# Editing an antibody Fv against a Sphingomonas KTSC domain-containing protein

Target sequence: MHAHRPVSSLIEHLVYDEAARTLLVTFRAGRRYLYRDVPHATYDALVAAPSVGSYFNAAVRDRFECAPADGRRRYPLDERAA

Starting Fv, numbered sequentially along each chain: VH: EVQLQQSGAELVKPGASVKLSCTASGFTITDYIMHWVKQRPEQGLEWIGRIYLRRGSIKYDPKFQGKATITADTSSNTAYLQLSSLTSEDTAVYYCARGQYMGYWGQGTTLTVSS VL: DIVLTQSQKFMSTSVGDRVSVTCKASQNVEGMLAWYQQKPGQSPKALIYSDNVRYSGVPDRFTGSGSGTDFTLTISNVQSEDLAEYFCQQSLSYPWTFGGGTKLEIK

Backbone model:
């Protein structure tokens, strides 16, 4: 588990689970989304970016599947098989 | 620059099959979800399904199961939509779109099914 | 399936006005509501995702609001180039679905 609170107008909090390859994004608007199949190197680049919000929009937002993550909903793990 | 270039207009007879293409430039299709969307004037936009090569996963709207087959060719960076047993109801514009938020769309391919 | 209903199929307005396009979902879409603009003869263009977040390059006059089941796309200071059809869309559950569309005419 890796956690980061960036200086960003878009993103409040990032939690990366290396074993699951999931990125939990908390937006400043309060909504939380779980992105799956996120490489560790992508998380490292995101937290190191000069603008976390700009990097997220360019390299993460559309690239990976996401689902709501308000604590009641989980990504369907049975759809991960390939 | 991200672009989705779709194949040209098709005029086909009922009962035939057709394969529409969507070639990506500026990104690799293995990295993003690729969607297909049908548009008819009176019906608006209908999501057909998507292919997600990162997971090897394909999902369809049940209404299009048996009608539509979504495939991809990573060597040509191209997604495909095959439609079988064509009827007049399949006359539409078909779009491909990229990503979880469908931020980029192809120009559309017009399919006309006529006797 | 989650049904999205845009009760007004057509709206007419004037340059400089403020208009609101509504979308009602058959169930809570949990922050997975988007808005698209389609100008005549063009492909859809993404405007709003996650209920109220603008895509880059979308003018400030486009605002998404609402949550849960009731959503509004508001266009303030309407411009002539806003002549288009507007669709809501949900990505909470498969199949993904669109609203029926609202055509905005500008006089």

All structures and binding effects described here were predicted by computation, not measured in a laboratory.

## Design 1: light G31D

Light G31, in CDR-L1, had hydrogen-bonded to target Y33 through its backbone. With G31D, predicted affinity fell, and the starting Fv remained the current lead. The aspartate hydrogen-bonded to target Y33 and lay against target R31 without forming a salt bridge. These contacts did not explain the loss.

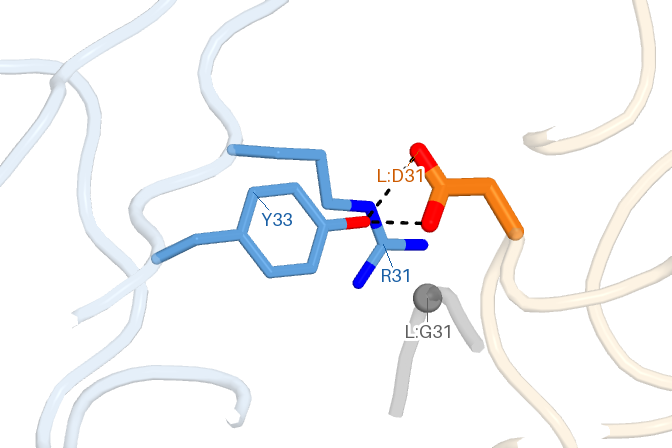
Light G31D near target R31 and Y33, with the old side chain gray, the new one orange and target residues blue. Dashes in these pictures mark polar contacts in a single prediction; the discussion ignores those that don't recur across predictions.

## Design 2: light S50Q

Light S50, in CDR-L2, had touched and hydrogen-bonded to target Y33. Modelling indicated that S50Q would improve binding, and this design became the current lead. Glutamine still rested on target Y33 and traded the old hydrogen bond for one from its backbone to target R31, perhaps seating the loop better.

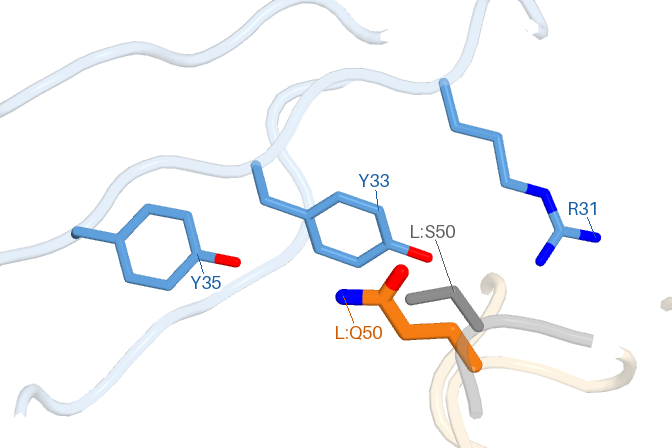
Light S50Q with target R31, Y33 and Y35.

## Design 3: heavy Y101K + light G31V

Heavy Y101, in CDR-H3, had lain against target R61 and D62, its backbone hydrogen-bonded to the latter. The light G31 backbone had bonded to target Y33. In this variant, the computed association was far weaker than in the current lead, and the pair was dropped. The complex could not be modelled reliably, leaving the cause unresolved.

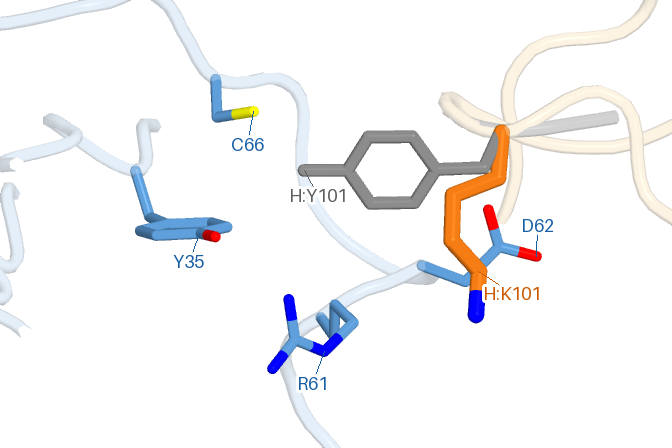
Heavy Y101K with target Y35, R61, D62 and C66.

## Design 4: heavy R54L + R55G

In CDR-H2, heavy R54 had touched target D37 and F64, close to target R21 and R63. Heavy R55 had formed a salt bridge with target D37, close to target R36. Recognition was predicted to improve with these edits, and both were carried forward.

Leucine rested on target F64, glycine only grazed target D37, and heavy Y52 gained hydrogen bonds to target D37 and the R36 backbone. Reduced repulsion between arginines and extra room for the tyrosine probably outweighed the lost salt bridge, although neither edit was tested alone.

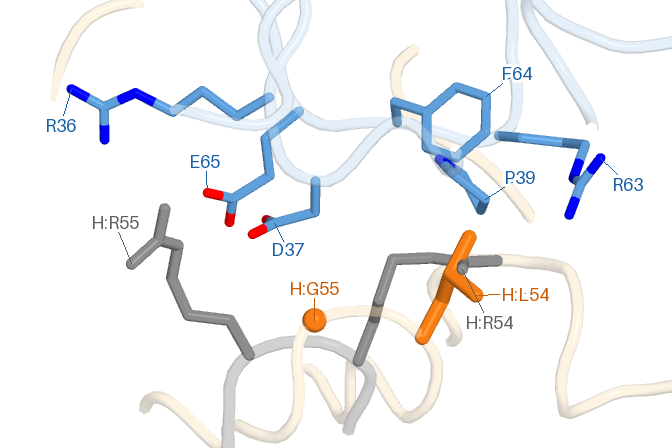
Heavy R54L + R55G with target R36, D37, R63 and F64.

## Design 5: heavy Y101K + light E30Q + light G31D

Heavy Y101 had contacted target R61 and D62. In CDR-L1, light E30 had brushed target R31 and P68, and light G31 had bonded to target Y33. With the three edits in place, modelled binding was stronger, and this design became the current lead.

Lysine preserved the tyrosine's contacts despite the like charge of target R61, and glutamine settled against target P68. The aspartate hydrogen-bonded to target Y33 and took over the salt bridge to target R31 from light D51, while light N52 gained a hydrogen bond to that arginine. Since light G31D had been unfavorable alone, its value may have depended on its neighbors, or the accompanying edits may have supplied the gain.

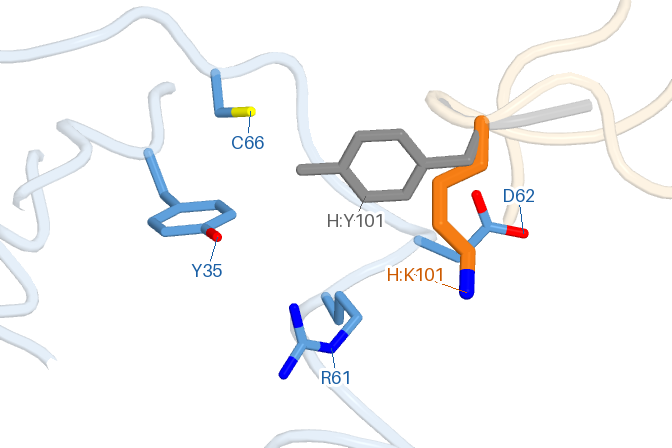
Heavy Y101K beside target Y35, R61, D62 and C66.

## Design 6: light Y94R

Consider light Y94R, in CDR-L3, where tyrosine had touched and hydrogen-bonded to target E65. The edit hurt predicted binding and was not kept. Arginine formed a salt bridge with target E65, but heavy Y52 lost its bond to target D37 and heavy L54 left target R63. Heavy R50 already paired with that glutamate, so a second arginine may have added little while disturbing its surroundings.

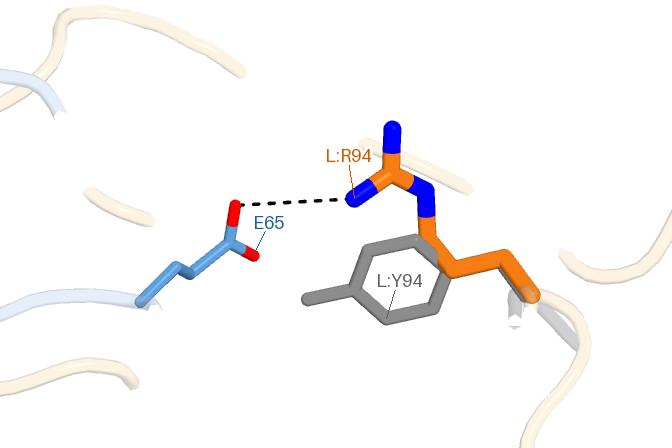
Light Y94R with target E65.

## Design 7: heavy Y32F + heavy R50S + light Y94L

Heavy Y32, in CDR-H1, had rested on target D62 and R63. Heavy R50, in CDR-H2, and light Y94 had held target E65 by a salt bridge and a hydrogen bond, respectively. With these edits, predicted affinity fell sharply, and the current lead stood.

Phenylalanine kept the ring contacts, but serine and leucine found no lasting partners, and heavy Y52 lost its hydrogen bonds. Depriving target E65 of polar partners was the likeliest cause, though the edits were not separated.

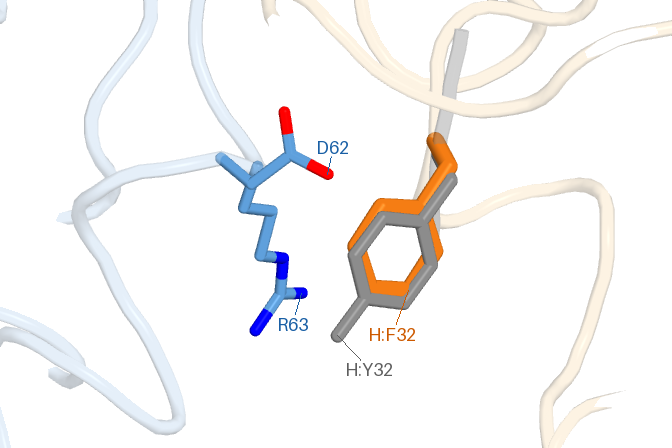
Heavy Y32F with target D62 and R63, the old binder superimposed on the new pose.

## Design 8: heavy Y32F + L54F

Heavy Y32 had touched target D62 and R63, and heavy L54 target R63 and F64. Modelling indicated that the pair would compromise binding, and it was set aside. Heavy F32 kept the same partners, whereas heavy F54 lay against target P39 and F64. Heavy Y52 again lost its hydrogen bonds, possibly because the bulkier neighbor shifted CDR-H2, although a cost from heavy Y32F could not be excluded.

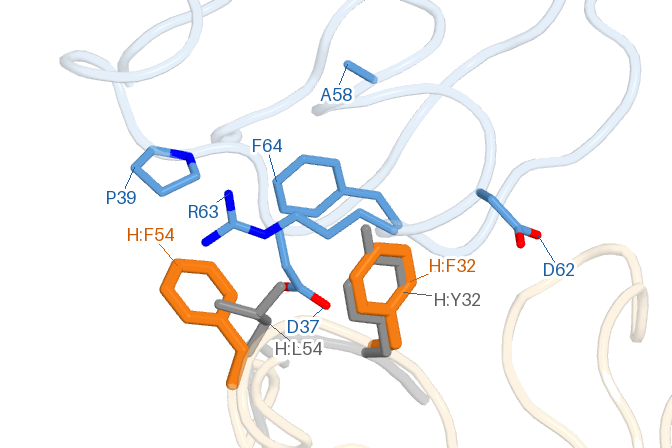
Heavy Y32F + L54F with target P39, D62, R63 and F64.

## Design 9: heavy I33V + L54Y

Heavy I33, in CDR-H1, had pressed against target E65, and heavy L54 against target R63 and F64. In this variant, the computed association was far weaker than in the current lead, which was retained. Valine only skimmed target R63 and E65, tyrosine lay on target P39, and the heavy Y52 hydrogen bonds disappeared. A ring again seemed to fit poorly at heavy position 54, and looser packing by valine may have compounded the loss.

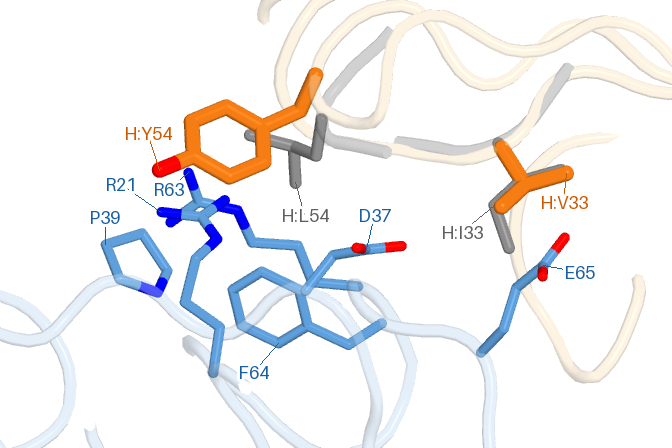
Heavy I33V + L54Y with target P39, R63, F64 and E65.

## Design 10: heavy R98N + K101Y

In CDR-H3, heavy R98 had formed a salt bridge with target D62, and heavy K101 had contacted target R61 and D62, both helical residues. Recognition was predicted to deteriorate greatly, and neither edit was kept. Asparagine made no persistent contact, while tyrosine touched the same residues as lysine without the backbone hydrogen bond. Loosening the hold on target D62 plausibly accounted for the decline.

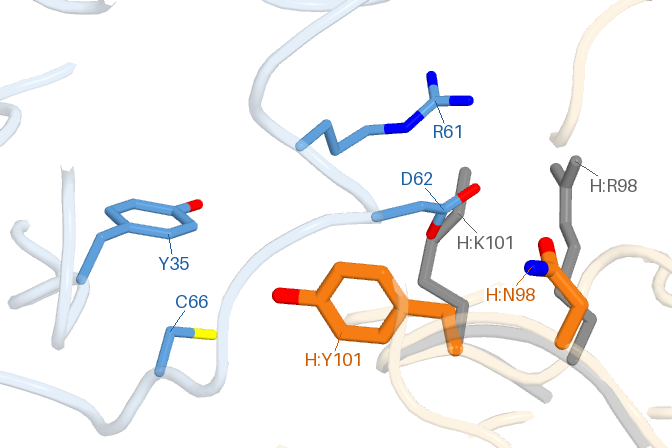
Heavy R98N + K101Y with target Y35, R61, D62 and C66.

## Design 11: light N52D

Light N52, in CDR-L2, had hydrogen-bonded to target R31. With N52D in place, expected binding was about the same as for the current lead, which stayed unchanged. A salt bridge replaced the hydrogen bond, perhaps adding little because light D31 already balanced that arginine's charge.

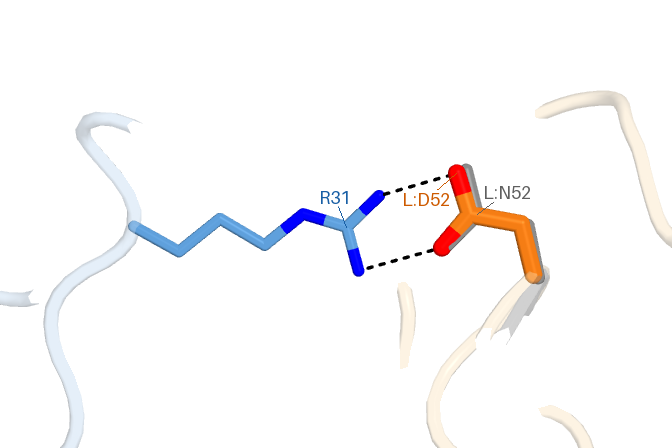
Light N52D with target R31.

## Design 12: heavy G55K

Consider heavy G55K, where glycine had only grazed target D37. The edit hurt predicted binding and was discarded. Lysine formed salt bridges with target D37 and E65, but heavy Y52 exchanged its bonds to target D37 and the R36 backbone for one to the target R63 backbone. Like the original arginine, lysine apparently kept the tyrosine from its more favorable position.

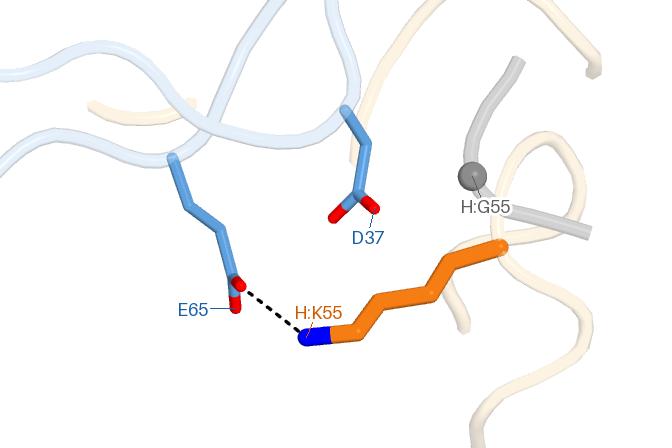
Heavy G55K with target D37 and E65.

## Design 13: heavy G55R + light D31G + light Q50S

These edits restored three starting residues. Heavy G55 had brushed target D37, while light D31 and Q50 had each engaged target R31 and Y33. With the reversions, predicted affinity dropped steeply, and the current lead stood.

Arginine paired with target D37 and E65 but approached target R36, and heavy Y52 lost its bonds to target R36 and D37. Light G31 kept only a backbone bond to target Y33, and light S50 scarcely reached target R31. Losses in both chains probably added together.

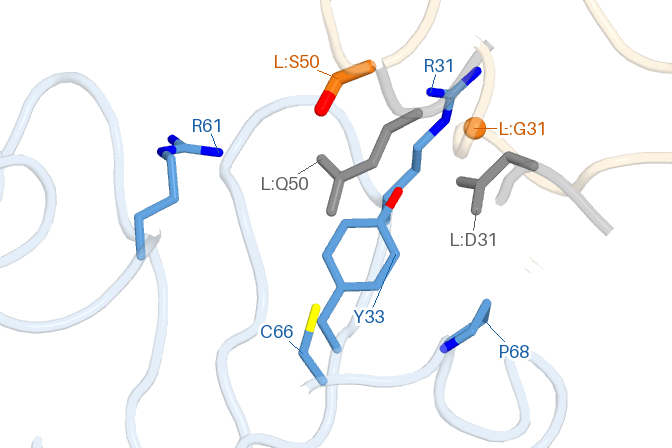
Light D31G + Q50S with target R31, Y33, R61 and P68.

## Design 14: heavy D31E

Heavy D31, in CDR-H1, had held target R63 through packing, a salt bridge and a backbone hydrogen bond. Modelling indicated that D31E would leave binding essentially untouched, and it was not adopted. Glutamate lost the backbone bond but kept the packing and salt bridge, suggesting that charge mattered more than length.

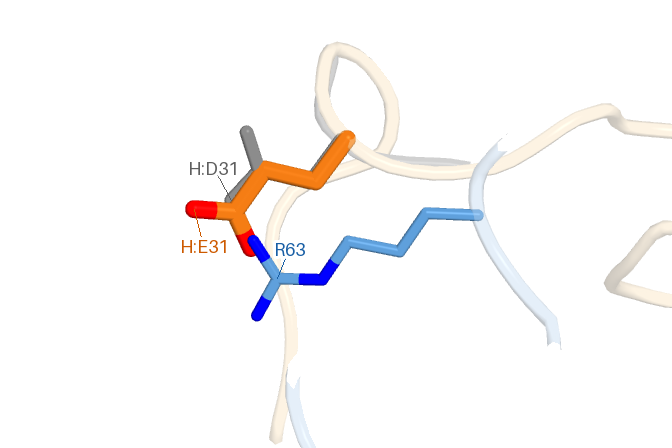
Heavy D31E with target R63.

## Design 15: heavy Y52H + light Q50A

Heavy Y52 had touched target F64 and hydrogen-bonded to target D37 and the backbones of target R36 and E65. Light Q50 had engaged target R31 and Y33. In this variant, the computed association was weaker than in the current lead, and both edits were rejected.

Histidine stayed on target F64 but bonded only to the target R63 backbone, and alanine had no lasting contact. Heavy R98 also lost its salt bridge to target D62. Either smaller side chain could have contributed by failing to reach its former partners.

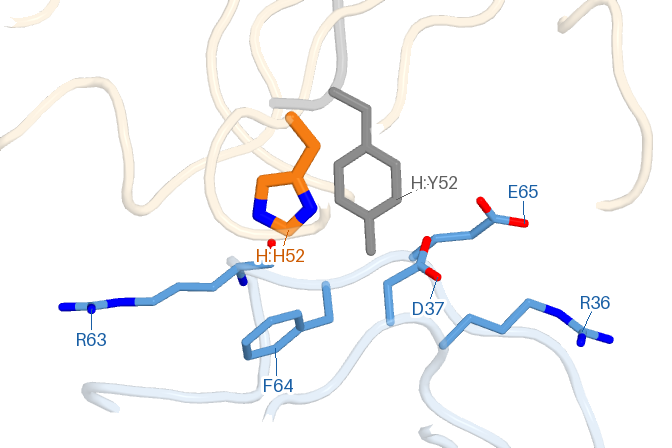
Heavy Y52H with target R36, D37, R63, F64 and E65.

## The final design and the target's preferences

Design 5 was the best overall, with predicted binding far stronger than at the start. It carried heavy R54L + R55G + Y101K and light E30Q + G31D + S50Q.

Final sequence: VH: EVQLQQSGAELVKPGASVKLSCTASGFTITDYIMHWVKQRPEQGLEWIGRIYLLGGSIKYDPKFQGKATITADTSSNTAYLQLSSLTSEDTAVYYCARGQKMGYWGQGTTLTVSS VL: DIVLTQSQKFMSTSVGDRVSVTCKASQNVQDMLAWYQQKPGQSPKALIYQDNVRYSGVPDRFTGSGSGTDFTLTISNVQSEDLAEYFCQQSLSYPWTFGGGTKLEIK

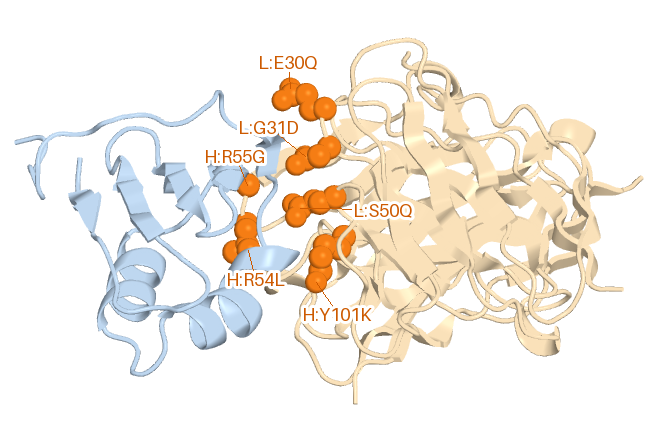
The final complex, with the target pale blue, the binder pale orange and side chains that differ from the start as orange spheres.

The predictions favored well-placed polar partners for the target's charges: heavy R50 and light Y94 for target E65, heavy R98 for target D62, and either acidic residue at heavy position 31 for target R63. At target R31 and Y33, on a strand, they favored glutamine at light position 50 and accepted asparagine or aspartate at light position 52. Light D31 appeared in an improved design only alongside other edits.

In CDR-H2, they favored a hydrogen-bonding heavy Y52, with leucine at position 54 against target F64 and glycine at position 55. They disfavored designs with aromatic rings at heavy position 54, long cationic side chains at heavy position 55, or shortened partners for target D62 and E65. New salt bridges did not pay off when they came at the expense of the heavy Y52 hydrogen bonds.